# Designing an antibody against a charged helical face of aq_532

The site on aq_532, an uncharacterized protein from Aquifex aeolicus, is a helical surface rich in lysine and arginine, mixed with small polar residues and a few hydrophobic ones. A binder must compensate for the water it strips from these groups while fitting around long, flexible side chains.

Target sequence: SDYLLRAESLFSQLKDANAKEETPYLYGKVKGYYEAIKLYAVEYKEDRIKTLFTLMSKNTKKAVRGAYTEREPLTELITFEPRVYFEEYCDGIMDECFYEKHYEKEKFIELVDYFSLKRRVEFLRNHEGKYCAPFDFGMAEALFNAVSLELMQEKPDEKVLIALREKLEPILVMAEEKLRYAMKKELPCYRNRLSEHIGYWKP

Starting antibody Fv: VH: QVTLKESGPTLVKPTQTLTLTCTFSGFSLSTFGMGVHWIRQPPGKALEWLAHIYWDDEEDYYPALKNRLTITKDTSKNQVVLTMTNMDPVDTATYYCARIEGYYDSSGPFDYWGQGTLVTVSS VL: EIVLTQSPDFQSVTPKEKVTITCRASQSIGTYIHWYQQKPDQYPKLLIKYASESISGVPSRFSGSGSGTDFTLTINSLEAEDAATYYCQQSYSWPYTFGQGTKVEIK

Backbone model:
């Protein structure tokens, strides 16, 4: 019930450590979890708030430590892995049978375009998003994790999924645009890491 | 109902290695956000935090003792083990294991404690 | 490392009177302070979390306040069973530390 007050006090720790400047990826991730908590607070869903607060707090600890030790690791990426099943149907005219691939929670997956979100976040994560667009990437990653966690619920809340998606999309676009710009201009954040990514696409 | 209990030797000679086991029930370290900590209290003195381990294997140690401490867990047995090397009479204390209150918070308090075990280091 | 200094070290208090214990941190720690009660030969019991948040099962006579560097635990009307040593503990910055303790006795 007091999770919003506790969440706000975590920013005091981040401010004291100058985390916004020293660990911008983790700062963004903490901010993303905070935005998700606020969405859930409107719906009074304390169980989901508790989970998001745990992630927020863990990332705050890492941001504070990282600011003092000059280390900023990638942290959790939470993906929803739906069960796959196949439905068989047969065409009597052609005497052939076909298998149609289906996913559990298919309606909710389609509602947020989940597989597209997953590919976009994973692309940023694997291609210098942390270095070229740290704040936006961190924030997008946290909001994506919140989407994944909601899809893992027995009964996902469509209103929350839509709200999370609406907040996530512009941030994800900004991160993608910053990365694309860095690639085109060969900025140090991308260029200094290029030797580690043989075969990666270039704009 | 949450319980924790410390077990291990109550008398240790200087330079020996102390191994303490915390066995708990009513919760699991596989639970998201859960962590177990070790705290000690020398007779008549204040509490001293020693180490923790969390569900995701994050572990930390009191800096001055880091080279002497190892914390491990066995989630399937609901156990956490603390190993402390090169024991000295100043390490005589009651050793407690304790659970973090609620969900993980790098700053969280301890809501359930074991009864403690007095370890005497006799020269 | 954050040092927590409690005051007083010892109090002898008449039953039903108010007890006030202070904890001062060597740097600002927001509201990341927790209070414990430890009776002789017992493990510590959590009384107050995050400076002022209540714990289920703890009598309402126990309350906490403060933020930043100065924190207070208050027992509004001391009962005989409240004779104990009280500790503050910060969880703001690793390593986590405890105050030296305040012993409260019944006069």
């Amino acid at each position: 019930s007091d999770y919003l007050l506790r969440a706000e006090s975590l920013f005091s720790q981040l401010k004291d450590a100058n985390a916004k400047e020293e660990t911008p990826y983790l700062y963004g991730k903490v901010k993303g979890y905070y935005e998700a908590i606020k969405l859930y607070a409107v719906e009074y869903k304390e169980d989901r708030i508790k989970t998001l607060f745990t992630l927020m707090s863990k990332n705050t600890k890492k941001a504070v430590r990282g600011a003092y030790t000059e280390r900023e690791p990638l942290t959790e990426l939470i993906t929803f892995e739906p069960r796959v099943y196949f439905e068989e149907y047969c065409d009597g005219i052609m005497d052939e049978c076909f298998y149609e691939k289906h996913y559990e929670k298919e309606k909710f997956i389609e509602l947020v375009d989940y597989f597209s979100l997953k590919r976009r976040v994973e692309f940023l994560r694997n291609h210098e998003g942390k270095y070229c667009a740290p704040f936006d990437f961190g924030m997008a990653e946290a909001l994506f994790n919140a989407v994944s966690l909601e899809l893992m619920q027995e009964k996902p809340d469509e209103k929350v999924l839509i709200a999370l998606r609406e907040k996530l999309e512009p941030i994800l676009v900004m991160a993608e645009e910053k990365l694309r710009y860095a690639m085109k201009k060969e900025l140090p954040c991308y260029r200094n890491r290029l030797s580690e990514h043989i075969g990666y696409w270039k704009p | 109902q949450v319980t924790l209990k410390e077990s291990g030797p109550t008398l240790v000679k200087p330079t020996q290695t102390l191994t303490l086991t915390c066995t708990f029930s009513g919760f699991s370290l596989s639970t998201f956000g859960m962590g177990v900590h070790w705290i000690r209290q020398p007779p008549g003195k204040a509490l001293e935090w020693l180490a923790h381990i969390y569900w995701d294997d994050e572990e930390d140690y009191y800096p001055a003792l880091k080279n002497r401490l190892t914390i491990t867990k066995d989630t399937s047995k609901n156990q956490v083990v603390l190993t402390m090397t090169n024991m000295d009479p100043v390490d005589t204390a009651t050793y407690y294991c304790a659970r973090i209150e609620g969900y993980y918070d790098s700053s969280g308090p301890f809501d359930y404690w074991g009864q403690g075990t007095l370890v005497t280091v006799s020269s | 490392e954050i040092v927590l200094t409690q005051s007083p070290d010892f109090q002898s208090v008449t039953p039903k009177e108010k007890v006030t214990i202070t904890c001062r941190a060597s740097q600002s720690i927001g509201t990341y302070i927790h209070w414990y009660q430890q009776k002789p030969d017992q493990y510590p019991k959590l009384l107050i979390k995050y400076a002022s948040e209540s714990i289920s099962g703890v009598p309402s006579r126990f309350s906490g306040s403060g933020s930043g560097t100065d924190f207070t635990l208050t027992i509004n009307s001391l009962e005989a069973e409240d004779a104990a040593t009280y500790y503050c503990q910060q969880s703001y910055s690793w390593p986590y530390t405890f105050g030296q303790g305040t012993k409260v006795e019944i006069k």

Heavy- and light-chain residues carry the prefixes H: and L:, target residues have none, and numbering is sequential along each chain. All structures and binding effects here are computed, and only experiments could confirm them.

## 1. H:H37→A + H:S107→Y

H:H37 lies in CDR-H1 and H:S107 in CDR-H3. Their contacts are unknown because the starting design cannot be placed reliably on the target. The variant ranks just as poorly, with equally uncertain placement, and is set aside.

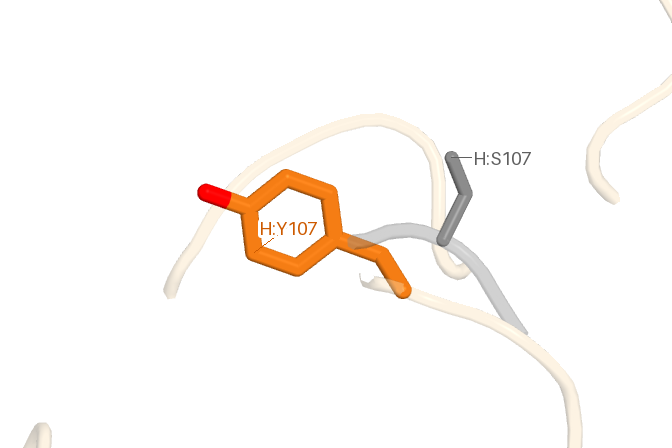
H:S107→Y, with the old binder laid onto the new pose, the old side chain gray and the new one orange; target residues, blue in close-ups, are too distant to appear. Only one of the repeated predictions is pictured each time, with dashes for its possible hydrogen bonds; only those that persist from model to model count as bonds in the text.

## 2. H:H37→A + H:K66→E + L:S93→D

The same alanine comes with acids in the heavy framework and CDR-L3, again at positions without assignable contacts. The ranking is no better. Extra negative charge here does not settle the antibody onto this basic surface, and the starting design stays.

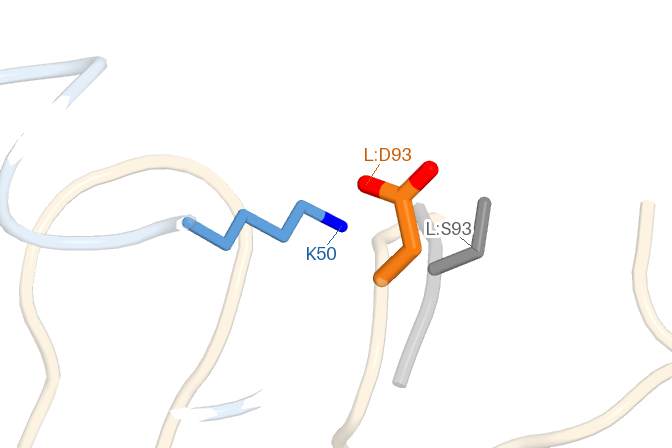
L:S93→D and target K50, with the old binder laid onto the new pose.

## 3. H:E58→D + L:S93→Y + L:Y96→W

A CDR-H2 acid shortens and two CDR-L3 residues grow, none with known prior contacts. This variant ranks far better and becomes the best design so far.

H:D58 forms salt bridges with K58 and R65 and rests against K62. L:Y93 hydrogen-bonds to D16 and meets Y68, while L:W96 finds no lasting partner. The shorter acid may suit the basic cluster, though no mutation is tested alone.

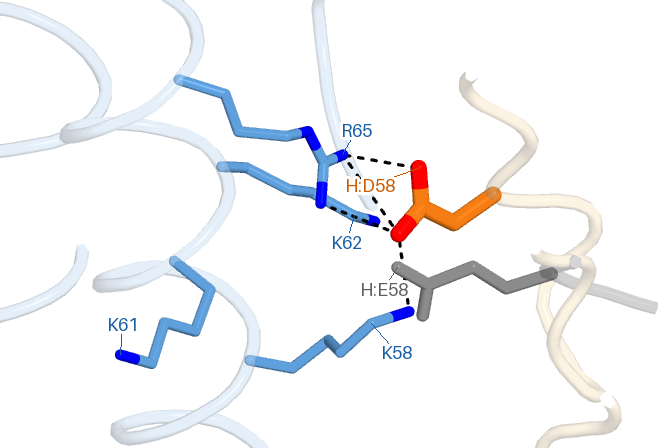
H:E58→D with target K58, K61, K62 and R65.

## 4. H:H37→A + L:Y93→S + L:W96→Y

Both light-chain positions revert, and the CDR-H1 histidine shrinks. Of the old residues, only L:Y93 engages the target, at D16 and Y68. The combination is predicted to be helpful and is carried forward.

L:Y96 hydrogen-bonds to K61, while H:A37 and L:S93 stay unengaged. H:Y103 gains hydrogen bonds to T51 and the D47 backbone, and H:W55 reaches T54, perhaps outweighing losses that include a salt bridge from H:D60 to R71. Only H:A37 and H:D58 now differ from the start. Since the alanine did not rescue variants 1 or 2, the aspartate probably matters.

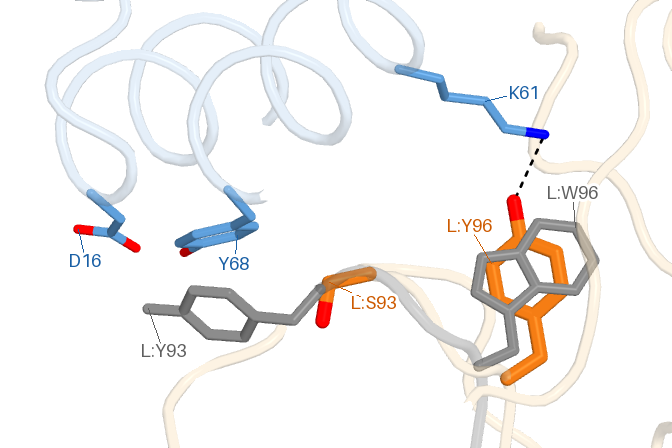
L:Y93→S + L:W96→Y with target D16, K61 and Y68.

## 5. L:T31→N + L:Y96→W

L:T31 in CDR-L1 has no regular partner, whereas L:Y96 hydrogen-bonds to K61. The ranking hardly moves, and neither mutation is kept.

L:N31 stays off the target, and the tryptophan only grazes K61. New contacts from H:Y103 to T51 and L:Y92 to S9 may offset the lost hydrogen bonding.

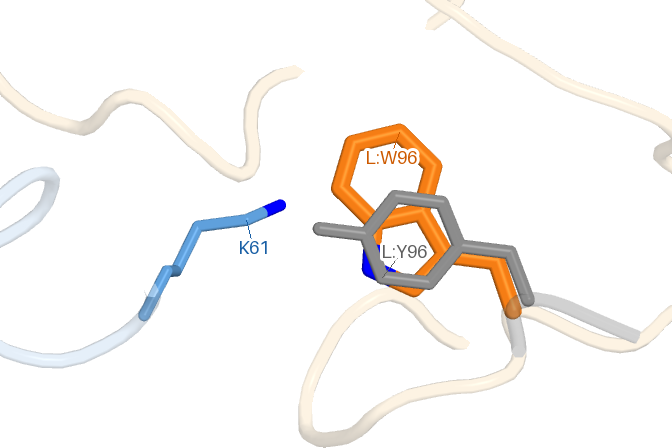
L:Y96→W with target K61.

## 6. H:K66→E + H:Y112→S + L:S93→L

None of these framework, CDR-H3 and CDR-L3 residues consistently touches the target. Together the mutations are predicted to be harmless, but they are not adopted.

The leucine just brushes V64. H:W55 loses T54 and H:D58 loses its R65 salt bridge, suggesting that neither contact is indispensable.

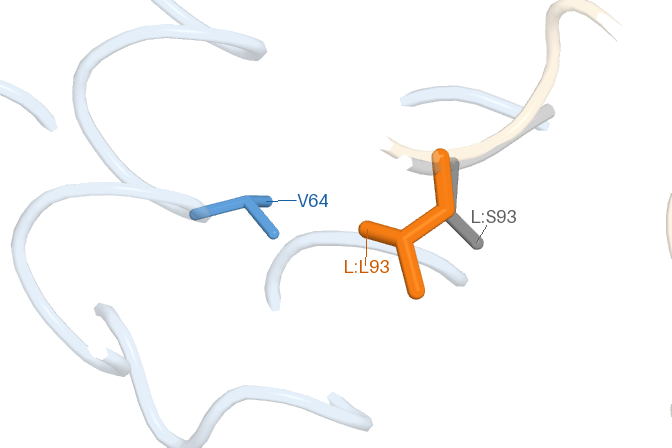
L:S93→L with target V64.

## 7. H:K66→E + L:S93→T

The framework charge reversal now accompanies a small, branched CDR-L3 residue. Neither old side chain holds the target. This variant ranks worse and is dropped.

H:E66 has no partner, L:T93 skims V64, and L:W94 gains contact with Y68. These contacts do not explain the decline.

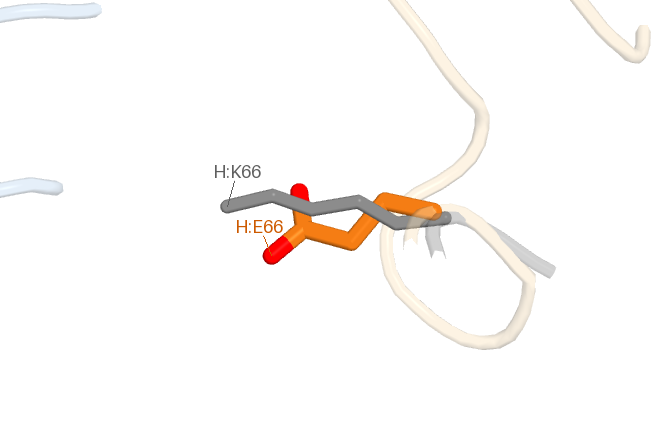
H:K66→E, with no target residue near enough to draw.

## 8. H:K66→E + H:S107→Q

H:K66 sits off the interface, and H:S107 in CDR-H3 lightly touches K61. The variant is expected to be a much weaker binder, so variant 4 remains the best design so far.

H:Q107 hydrogen-bonds to Q13, but CDR-H2 changes partners. H:H52, H:D58 and H:D60 converge on K61, while H:Y54 loses its bond to K61, H:W55 leaves T54 and H:D58 loses its bridge to R65. This rearrangement may be costly, but it cannot be assigned to either mutation.

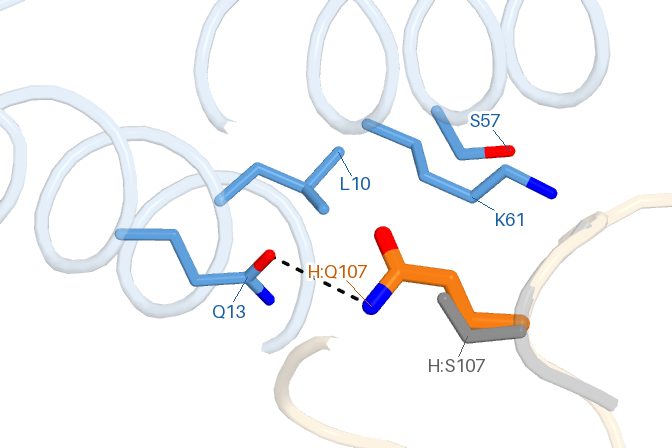
H:S107→Q with target L10, Q13, S57 and K61.

## 9. H:M34→V + H:H52→D + H:S106→A + L:S93→Y

H:M34 in CDR-H1 and L:S93 lack steady contacts, and H:H52 in CDR-H2 grazes K61. H:S106 in CDR-H3 hydrogen-bonds to S57 and the K58 backbone. The set is predicted to stabilize the complex greatly, and all four mutations are kept.

H:A106 retains the backbone hydrogen bond to S57 and nestles against S57 and K58. L:Y93 covers A17 and V64, and neighboring L:W94 settles against R65 and Y68. Neither H:V34 nor H:D52 holds the target. Broader nonpolar contact plausibly outweighs the lost serine hydroxyl.

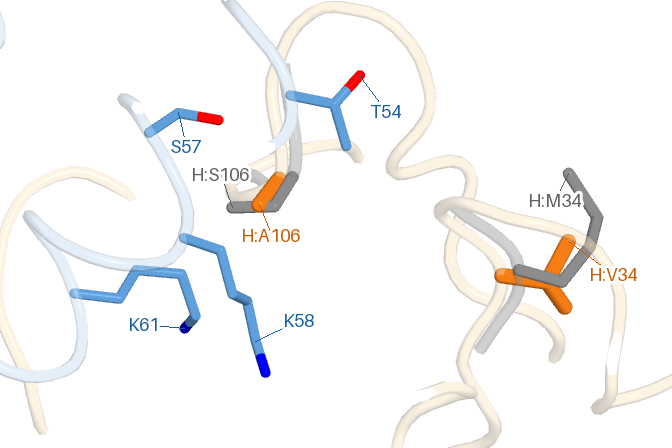
H:S106→A + H:M34→V with target T54, S57, K58 and K61.

## 10. H:S107→Q + L:I55→T + L:Y96→W

H:S107 brushes K61, L:Y96 hydrogen-bonds to it, and L:I55 in CDR-L2 is unengaged. The result ranks about level with variant 9, which stays.

H:Q107 hydrogen-bonds to Q13 and the K61 backbone, L:W96 leans on K61, and L:T55 remains free. The added polar contacts may only repay the cost of displacing water.

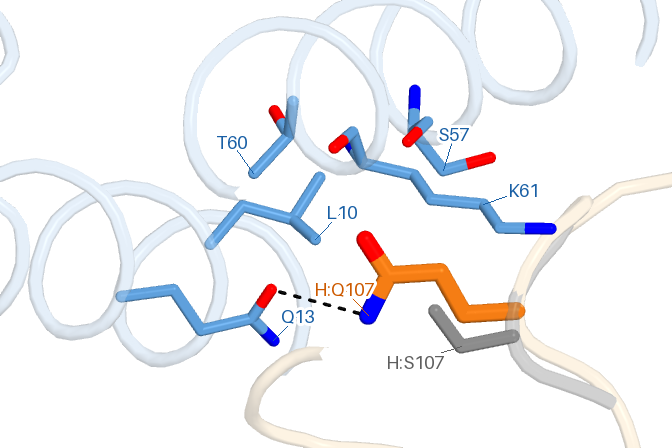
H:S107→Q with target L10, Q13, S57, T60 and K61.

## 11. H:V34→M + H:A106→S + L:Y93→S

Three positions revert: unengaged H:V34, H:A106 against S57 and K58, and L:Y93 against A17 and V64. The variant ranks far worse and is discarded.

H:S106 recovers its hydrogen bonds, but L:S93 reaches nothing and H:Y104 loses its backbone pairing with T54. Because H:D52 remains, it appears insufficient for the gain in variant 9. At least one reverted position matters, plausibly through close nonpolar fit.

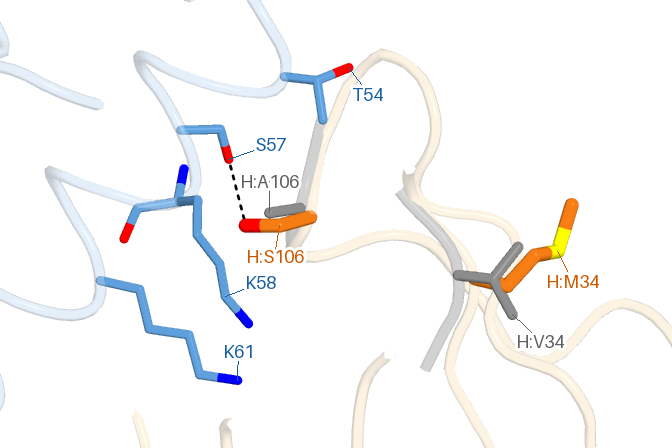
H:A106→S + H:V34→M with target T54, S57, K58 and K61.

## 12. H:S107→Q + L:I55→T

This repeats variant 10 with L:Y96 intact, replacing the serine near K61 and the unengaged isoleucine. The pair is predicted to be neutral and is not retained.

H:Q107 bonds to Q13 and the S57 backbone, H:D105 to S57, and L:Y50 to R6. Again, extra hydrogen bonds bring no clear benefit, perhaps because water serves these groups equally well.

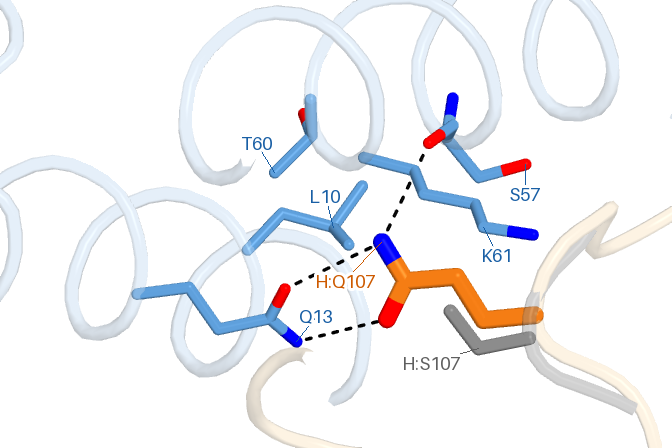
H:S107→Q with target L10, Q13, S57, T60 and K61.

## 13. L:W94→L

This CDR-L3 tryptophan lies against R65 and Y68. Replacing it is predicted to be harmless, but with no gain the tryptophan stays.

Leucine contacts K61 instead, while L:Y93 trades its A17 contact for a hydrogen bond to the Q13 backbone. The loop seems able to fit in more than one way.

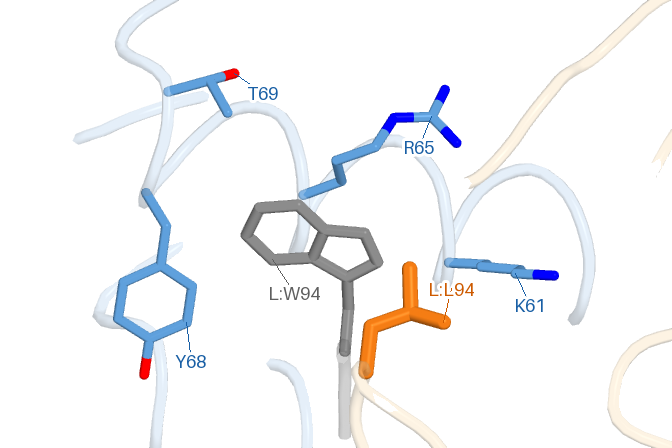
L:W94→L with target K61, R65, Y68 and T69.

## 14. H:G102→A + H:S107→Q

In CDR-H3, H:G102 makes glancing contact with T54, as H:S107 does with K61. This variant is expected to be a stronger binder, and both mutations are kept.

H:A102 still only skims T54, H:Q107 hydrogen-bonds to Q13, and L:W94 extends to T69. The Q13 bond also appears in variants 8, 10 and 12 without improvement. Alanine may help by stiffening the loop, but it is never tested alone.

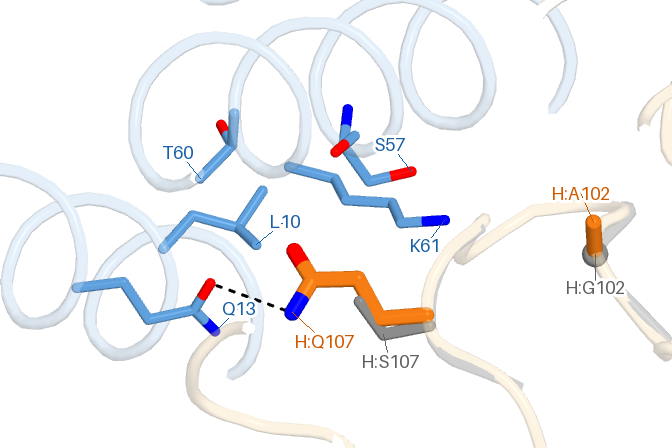
H:S107→Q + H:G102→A with target L10, Q13, S57, T60 and K61.

## What the target wants

Variant 14 is the overall best, ranking far better than the start and having a confidently predicted interface. It carries H:M34→V + H:H37→A + H:H52→D + H:E58→D + H:G102→A + H:S106→A + H:S107→Q + L:S93→Y.

Final sequence: VH: QVTLKESGPTLVKPTQTLTLTCTFSGFSLSTFGVGVAWIRQPPGKALEWLADIYWDDDEDYYPALKNRLTITKDTSKNQVVLTMTNMDPVDTATYYCARIEAYYDAQGPFDYWGQGTLVTVSS VL: EIVLTQSPDFQSVTPKEKVTITCRASQSIGTYIHWYQQKPDQYPKLLIKYASESISGVPSRFSGSGSGTDFTLTINSLEAEDAATYYCQQSYYWPYTFGQGTKVEIK

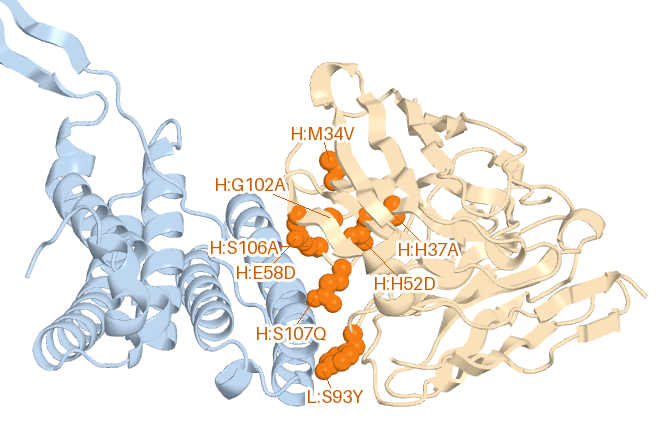
The final complex, with the target pale blue, the binder pale orange and side chains that differ from the start as orange spheres.

The predictions favor acids placed directly against the target's basic residues. In the final model, H:D52, H:D56, H:D58 and H:D60 share salt bridges with K58, K61, K62 and R65, while H:D105 and L:E53 pair with R6.

They also favor aromatics along the helices. H:F32, H:Y54, H:W55, H:Y103 and H:Y104 cover the stretch from K50 to K58, and L:Y92 and L:Y93 reach from S12 to A17 and across to V64. In CDR-H3, the preferred combination is alanine at H:102 and H:106 with glutamine at H:107 facing Q13. L:94 tolerates leucine, and tryptophan at L:96 shows no advantage over tyrosine.

The predictions argue against removing H:V34, H:A106 and L:Y93 together, against adding negative charge away from the interface at H:66, and against choosing mutations for extra hydrogen bonds alone.